A glycine, with no side chain to shield its backbone, sits where a helix gives way to a loop in the target, a monooxygenase from Actinomycetota. The binder is a nanobody lying against that helix.

Target sequence: MKLLQVNYGRALAKDDDEQAARLMQSAIKIAGVRGLLWKIWIYDDEERMAGGIYLFDSEENARNWGDEVLEKSLKLHPGISDITKRYSDIDGDLTRITRGPVAAAPE

Starting nanobody: EVQLVESGGGLVQPGGSLTLSCAASGFTFSRALMAWYRQAPGKKRELVAYILADGTPGYMKSVKGRFTISRDNAKNSVYLQMNSLRAEDTAVYYCAAVIRGVPEIYWGQGTLVTVSS

Predicted starting complex, target first:
Amino acid sequence: MKLLQVNYGRALAKDDDEQAARLMQSAIKIAGVRGLLWKIWIYDDEERMAGGIYLFDSEENARNWGDEVLEKSLKLHPGISDITKRYSDIDGDLTRITRGPVAAAPE
Amino acid sequence: EVQLVESGGGLVQPGGSLTLSCAASGFTFSRALMAWYRQAPGKKRELVAYILADGTPGYMKSVKGRFTISRDNAKNSVYLQMNSLRAEDTAVYYCAAVIRGVPEIYWGQGTLVTVSS
């Protein structure tokens, strides 16, 4: 498993109508991403920040998304800046003790 | 083979109603995210509404309160009830399916809705 953390500046507020439509479209497309187990969508409108936490089944699938697709997709949206990415391993034993979601959601 | 077949399009007056249907086959329908998109002449295809596998719906602001998406997993079908139709709703409407682990969105052939006096 591989965790991908993404953060970026987002000038438009969450409730901007055109942005909300683009984000909903993106979520629908991301729902089919190869090897994606889940994504948590995060934002902070007061700091003008947004991002996501992705869990992938493998490093290869995480990097195919993060290195090949992510920045290109984000740059199509107005008001996006300062994109950062971090790939991390998951300590499975410690995460299970605290009930972290390291397994795929049931189908 | 994944197939999505839309029906129910037609000509309707402003303020009128139509129900679109989409019959699906070739995948586990009950686990798929289903959606309706539309494409007006000269414009990009845009999301209209979606429905999660658990039946939770979502709507674009332009149609919220006027359109209702629903699914019937026993019939492998998704529906779009369109009420209070406006001229700007004129488009070809497409059924779409998103299957976990399959990057491709599957599309139907579309059904034309024309809202005109």

Every structure here is predicted, and every verdict on binding is computed from the modelled interface rather than measured. Numbering is sequential along each chain, not by an antibody scheme. Each trial edits the reference, meaning the best nanobody so far.

## Trial 1

Problem: P103 in CDR3 only grazes target G32 and R34. What does P103G do?

Solution: The modelled interface improves, and this design becomes the reference. G103 takes over from binder V102 in making a backbone hydrogen bond with target G32, while binder L47 replaces Y37 against target Q25. Glycine probably helps through its flexibility and the backbone NH that proline lacks.

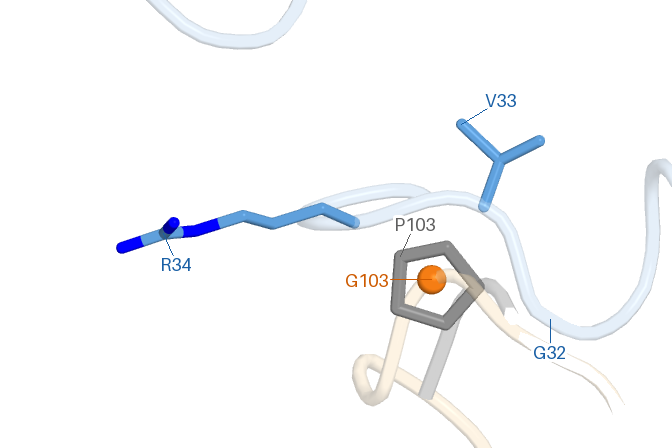
P103G beside target G32, V33 and R34, with the old side chain gray, the new orange and target residues blue. The close-ups each come from a single predicted structure, whose polar contacts are dashed; the text follows the consensus of the predictions, so the two can differ.

## Trial 2

Problem: Y50 in CDR2 rests on target M24 and I28. How does Y50W fare?

Solution: It ranks about level and is not kept. Tryptophan covers the same hydrophobic pair, so its larger ring seems to add nothing.

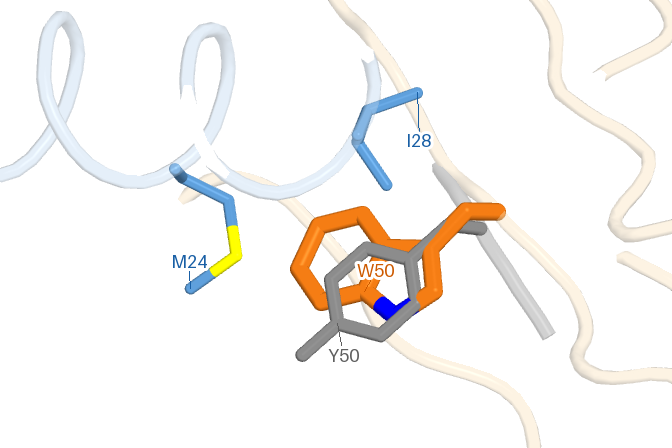
Y50W with target M24 and I28.

## Trial 3

Problem: I99 in CDR3 brushes target G32. What follows from I99G?

Solution: The design ranks lower, so isoleucine stays. Glycine still brushes G32, but binder K61 no longer lies against target D17. Removing the side chain may leave CDR3 too loose.

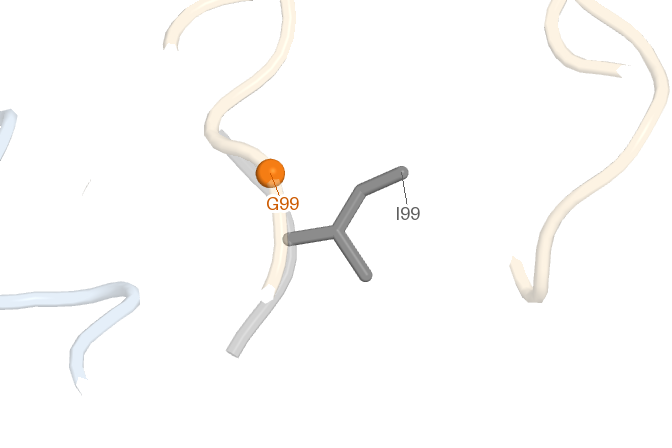
I99G, with the old binder overlaid on the new pose and no target residue near enough to draw.

## Trial 4

Problem: G103 shares a backbone hydrogen bond with target G32. What happens with G103A?

Solution: The modelled interface deteriorates sharply, and the edit is dropped. The nanobody can no longer be placed reliably. Since alanine also has an NH, the position probably depends on glycine's small size or unusual backbone angles.

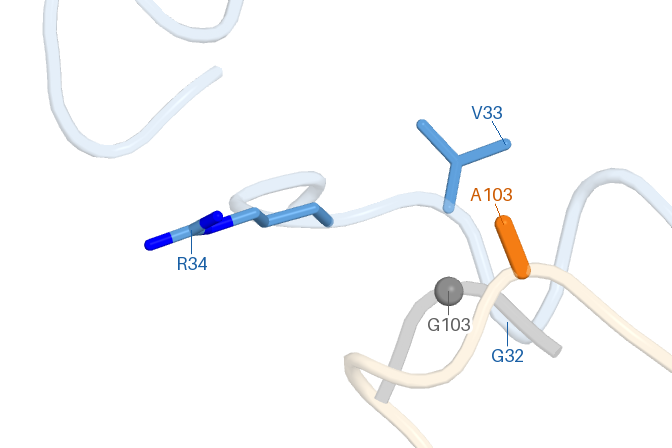
G103A with target G32, V33 and R34.

## Trial 5

Problem: R31 in CDR1 forms a salt bridge with target E107. Where does R31K rank?

Solution: About even with the reference, which stands. Lysine touches E107 without the salt bridge, suggesting that this charge pair contributes little.

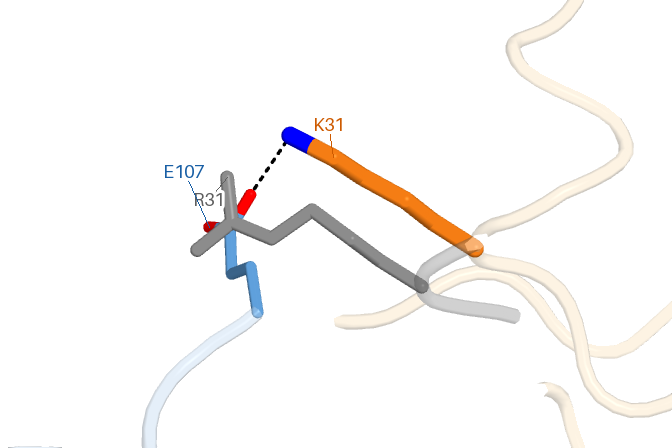
R31K with target E107.

## Trial 6

Problem: In CDR3, V98 sits against target A31, and V102 skims target G32. What do V98W and V102H do together?

Solution: The pair ranks far lower and is discarded. No dependable binding arrangement emerges. Larger rings may crowd the helix end, but neither edit can be blamed separately.

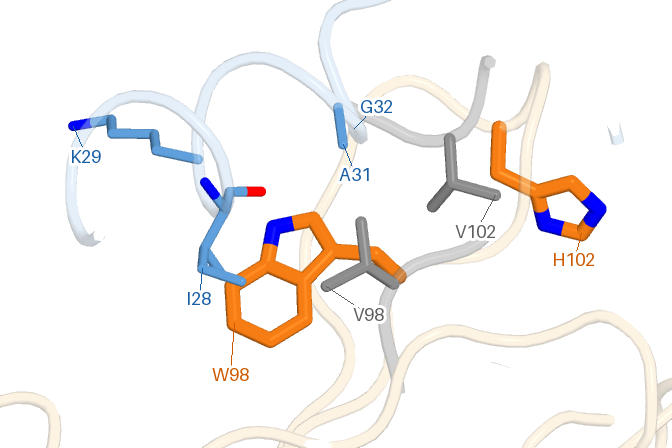
V98W and V102H with target I28, K29, A31 and G32.

## Trial 7

Problem: T56 in CDR2 has no consistent contact with the target. What is the effect of T56S?

Solution: The ranking holds steady, and threonine remains. Serine makes no lasting contact either, which probably explains why the methyl group is dispensable.

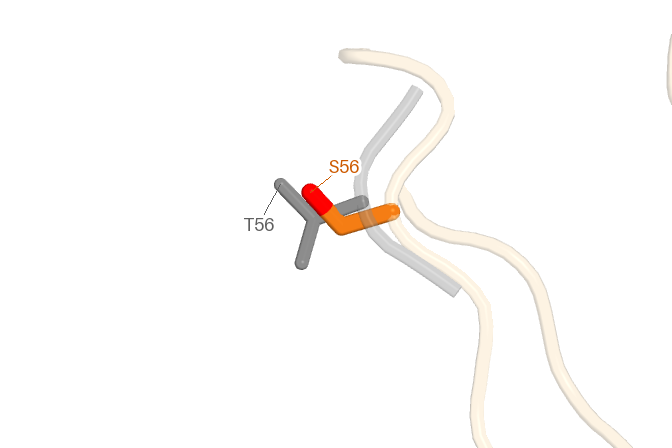
T56S, with no target residue close enough to show.

## Trial 8

Problem: In CDR3, I99 grazes target G32, while R100 lightly touches target A31, L36, L37 and E107. How do I99Q and R100Y fare?

Solution: Together they rank higher, and both enter the reference. Y100 settles against target A31, Q99 skims A31 and G32, and binder G101 gains backbone hydrogen bonds with target A31 and G35. The ring may steady the loop for this pairing, though this trial cannot divide the credit.

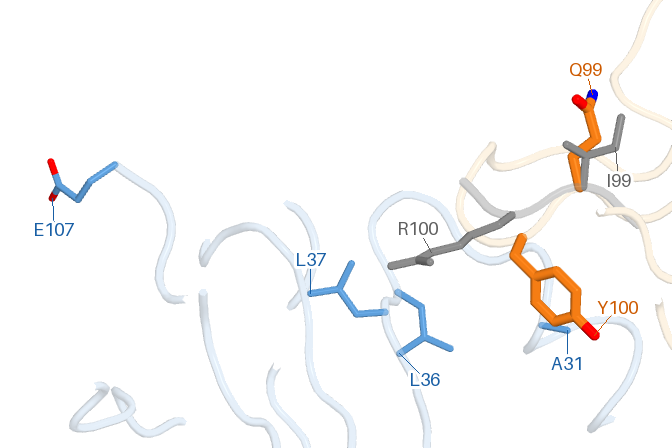
I99Q and R100Y with target A31, L36, L37 and E107.

## Trial 9

Problem: L33 in CDR1 leans on target I28. What does L33F bring?

Solution: A large deterioration of the modelled interface, so leucine stays. Phenylalanine still meets I28, and the contacts do not explain the drop. Its rigid ring may fit the space poorly.

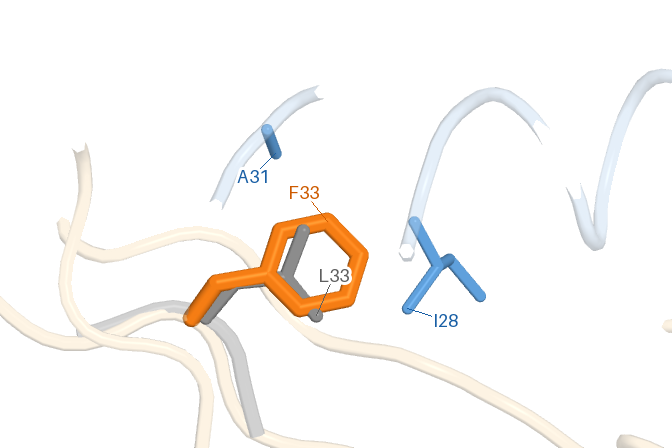
L33F with target I28 and A31.

## Trial 10

Problem: In the current reference, R31 has no stable target contact. How does R31K compare here?

Solution: The rank is essentially unchanged, and the edit is left out. Lysine also finds no steady partner, so the position appears peripheral.

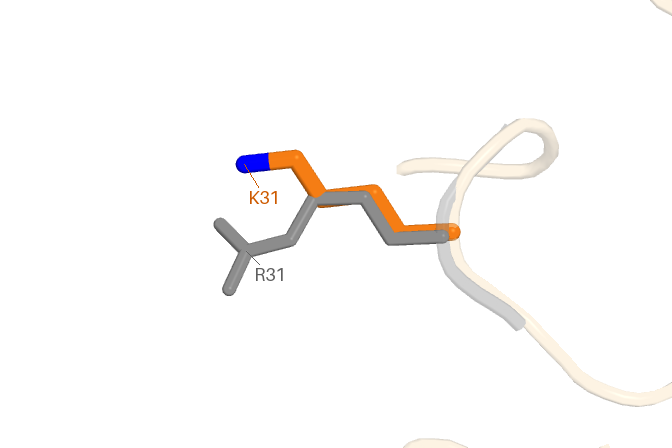
R31K, with no target residue within drawing range.

## Trial 11

Problem: G103 still pairs with the backbone of target G32. With binder Q99 and Y100 present, what does G103P do?

Solution: It ranks much lower, and glycine is retained. Proline cannot donate the hydrogen bond and only grazes G32. Binder G101 also loses its bonds to target A31 and G35, suggesting that the loop's contacts depend on one another. Binder Y37 regains its hydrogen bond to target Q25, without making up the loss.

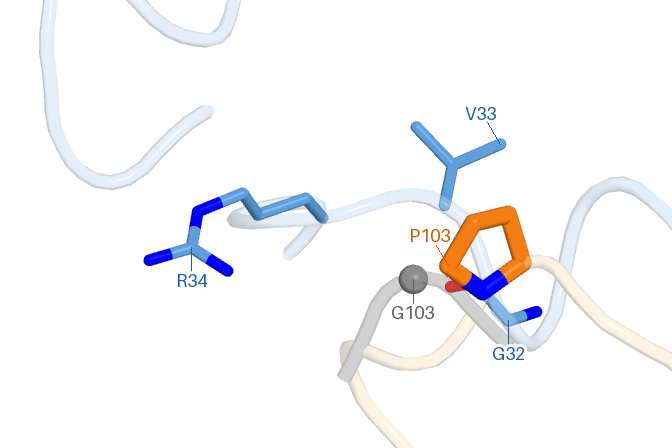
G103P with target G32, V33 and R34.

## Trial 12

Problem: Y50 covers target M24 and I28, and G101 bonds to the backbone of target A31 and G35. What comes of Y50H with G101L?

Solution: The modelled interface deteriorates, and neither edit is kept. H50 retains both partners. L101 lies against target G35, L36 and L37, keeping the G35 bond but losing the one to A31. Binder Y100 shifts from target A31 to L37. Leucine may displace the loop, although the edits are not separated here.

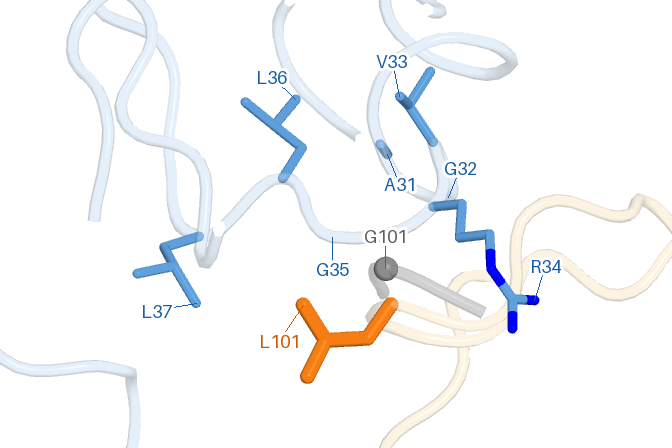
G101L with target A31 through L37.

## Trial 13

Problem: G101 pairs with target A31 and G35, and I105 in CDR3 rests against target K29. Where do G101V and I105L leave the design?

Solution: Far lower in rank, so the reference stands. The prediction yields no trustworthy placement. Branched valine may not tolerate the turn that glycine makes, but I105L could also contribute.

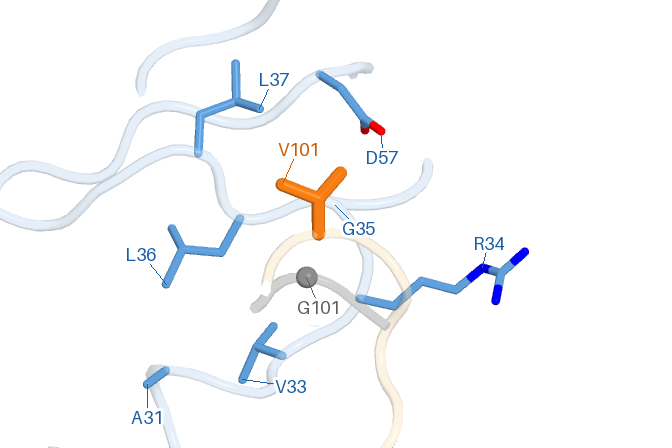
G101V with target A31, V33 through L37, and D57.

## Trial 14

Problem: Y50 contacts target M24 and I28. What does Y50H do alone?

Solution: The modelled interface is about as good as before, and tyrosine stays. Histidine meets the same pair, so various aromatic rings seem to serve. This points to G101L as the likely cause of the decline in trial 12.

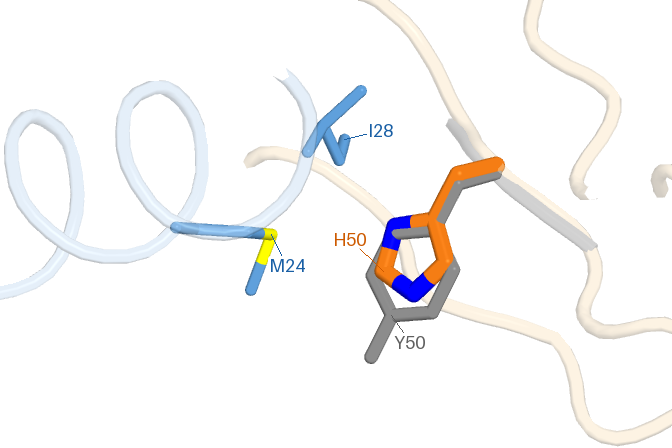
Y50H with target M24 and I28.

## Trial 15

Problem: Q99 makes glancing contact with target A31 and G32. How does Q99H perform?

Solution: It ranks lower and is set aside. Histidine brushes only G32. Such faint contacts explain little, and since glycine also ranks lower here, the position may act through loop shape.

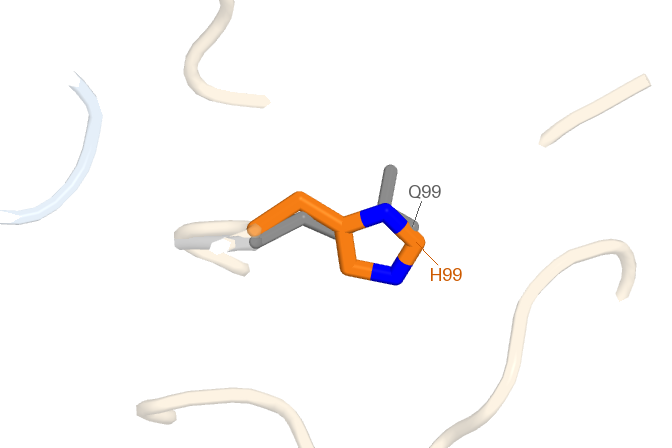
Q99H, with no target residue near enough to appear.

## Trial 16

Problem: I105 lies against target K29. What results from I105Y?

Solution: The modelled interface improves, and Y105 joins the reference. Tyrosine keeps the contact and adds a hydrogen bond to the K29 backbone. Its ring probably suits lysine's hydrocarbon stretch, while its hydroxyl can reach a carbonyl.

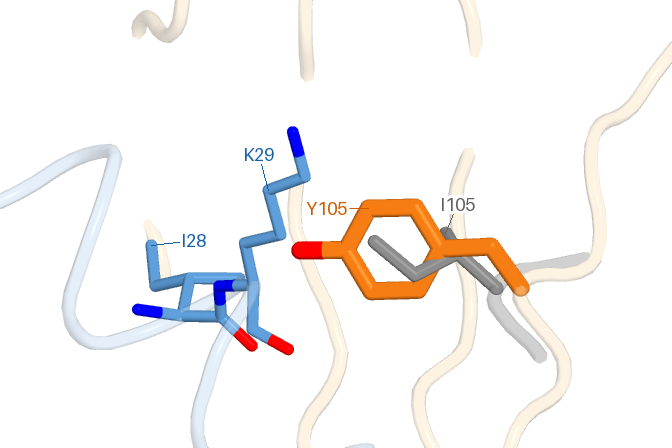
I105Y with target I28 and K29.

## Trial 17

Problem: Y100 sits on target A31. What happens with Y100R?

Solution: The design ranks far lower, so tyrosine remains. Arginine turns to target L37 and the backbone of target A105, and binder G101 loses its bond to target A31. With binder Q99 unchanged, this isolates the value of Y100, which probably holds the loop against the helix end.

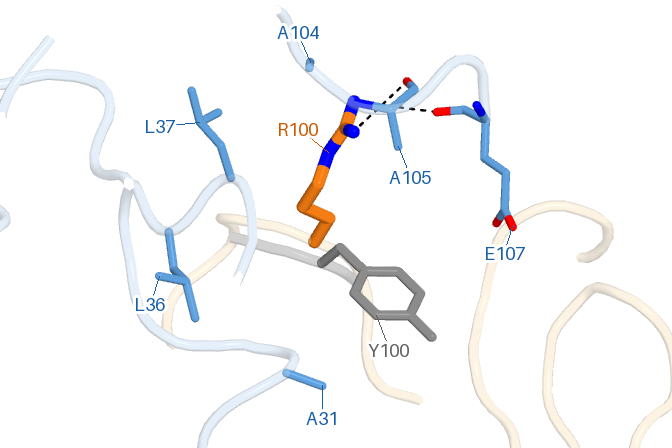
Y100R with target A31, L36, L37, A104, A105 and E107.

## What this target wants

The best design carries I99Q, R100Y, P103G and I105Y. It ranks far higher than the start, and its interface is predicted with confidence.

Final nanobody: EVQLVESGGGLVQPGGSLTLSCAASGFTFSRALMAWYRQAPGKKRELVAYILADGTPGYMKSVKGRFTISRDNAKNSVYLQMNSLRAEDTAVYYCAAVQYGVGEYYWGQGTLVTVSS

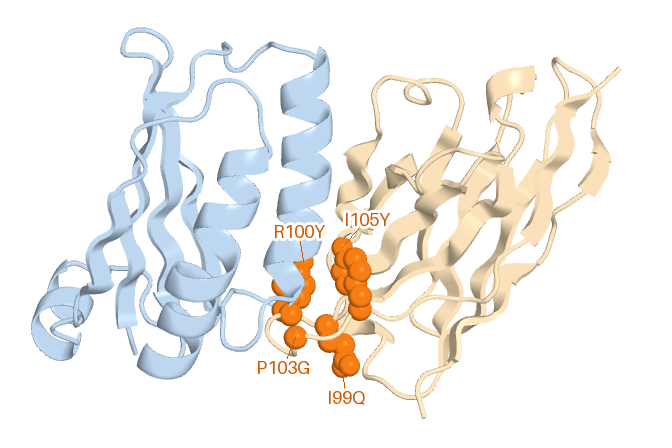
The final complex, with the target pale blue, the binder pale orange and side chains that differ from the start as orange spheres.

Along the helix, the predictions favor hydrophobic cover for target M24 and I28. Binder L47 and an aromatic residue at 50 meet both, while binder L33 meets I28. Nearby, binder M60 rests on target A21 and Q25, and the positive charge of binder K61 pairs with target D17, though neither binder residue is varied.

At the helix end, they favor a CDR3 that hydrogen-bonds through its backbone: G101 to target A31 and G35, V102 to target R34, and G103 to target G32. Around this stretch, binder V98 and Y100 cover target A31, and binder Y105 engages target K29.

The predictions disfavor alanine or proline at binder position 103, arginine at 100, phenylalanine at 33, and glycine or histidine at 99. Added bulk at 101, or at 98 and 102, also looks unfavorable, although that evidence comes from paired edits. The preferred pattern is glycine where the backbones meet, flanked by tyrosines that lie against the helix.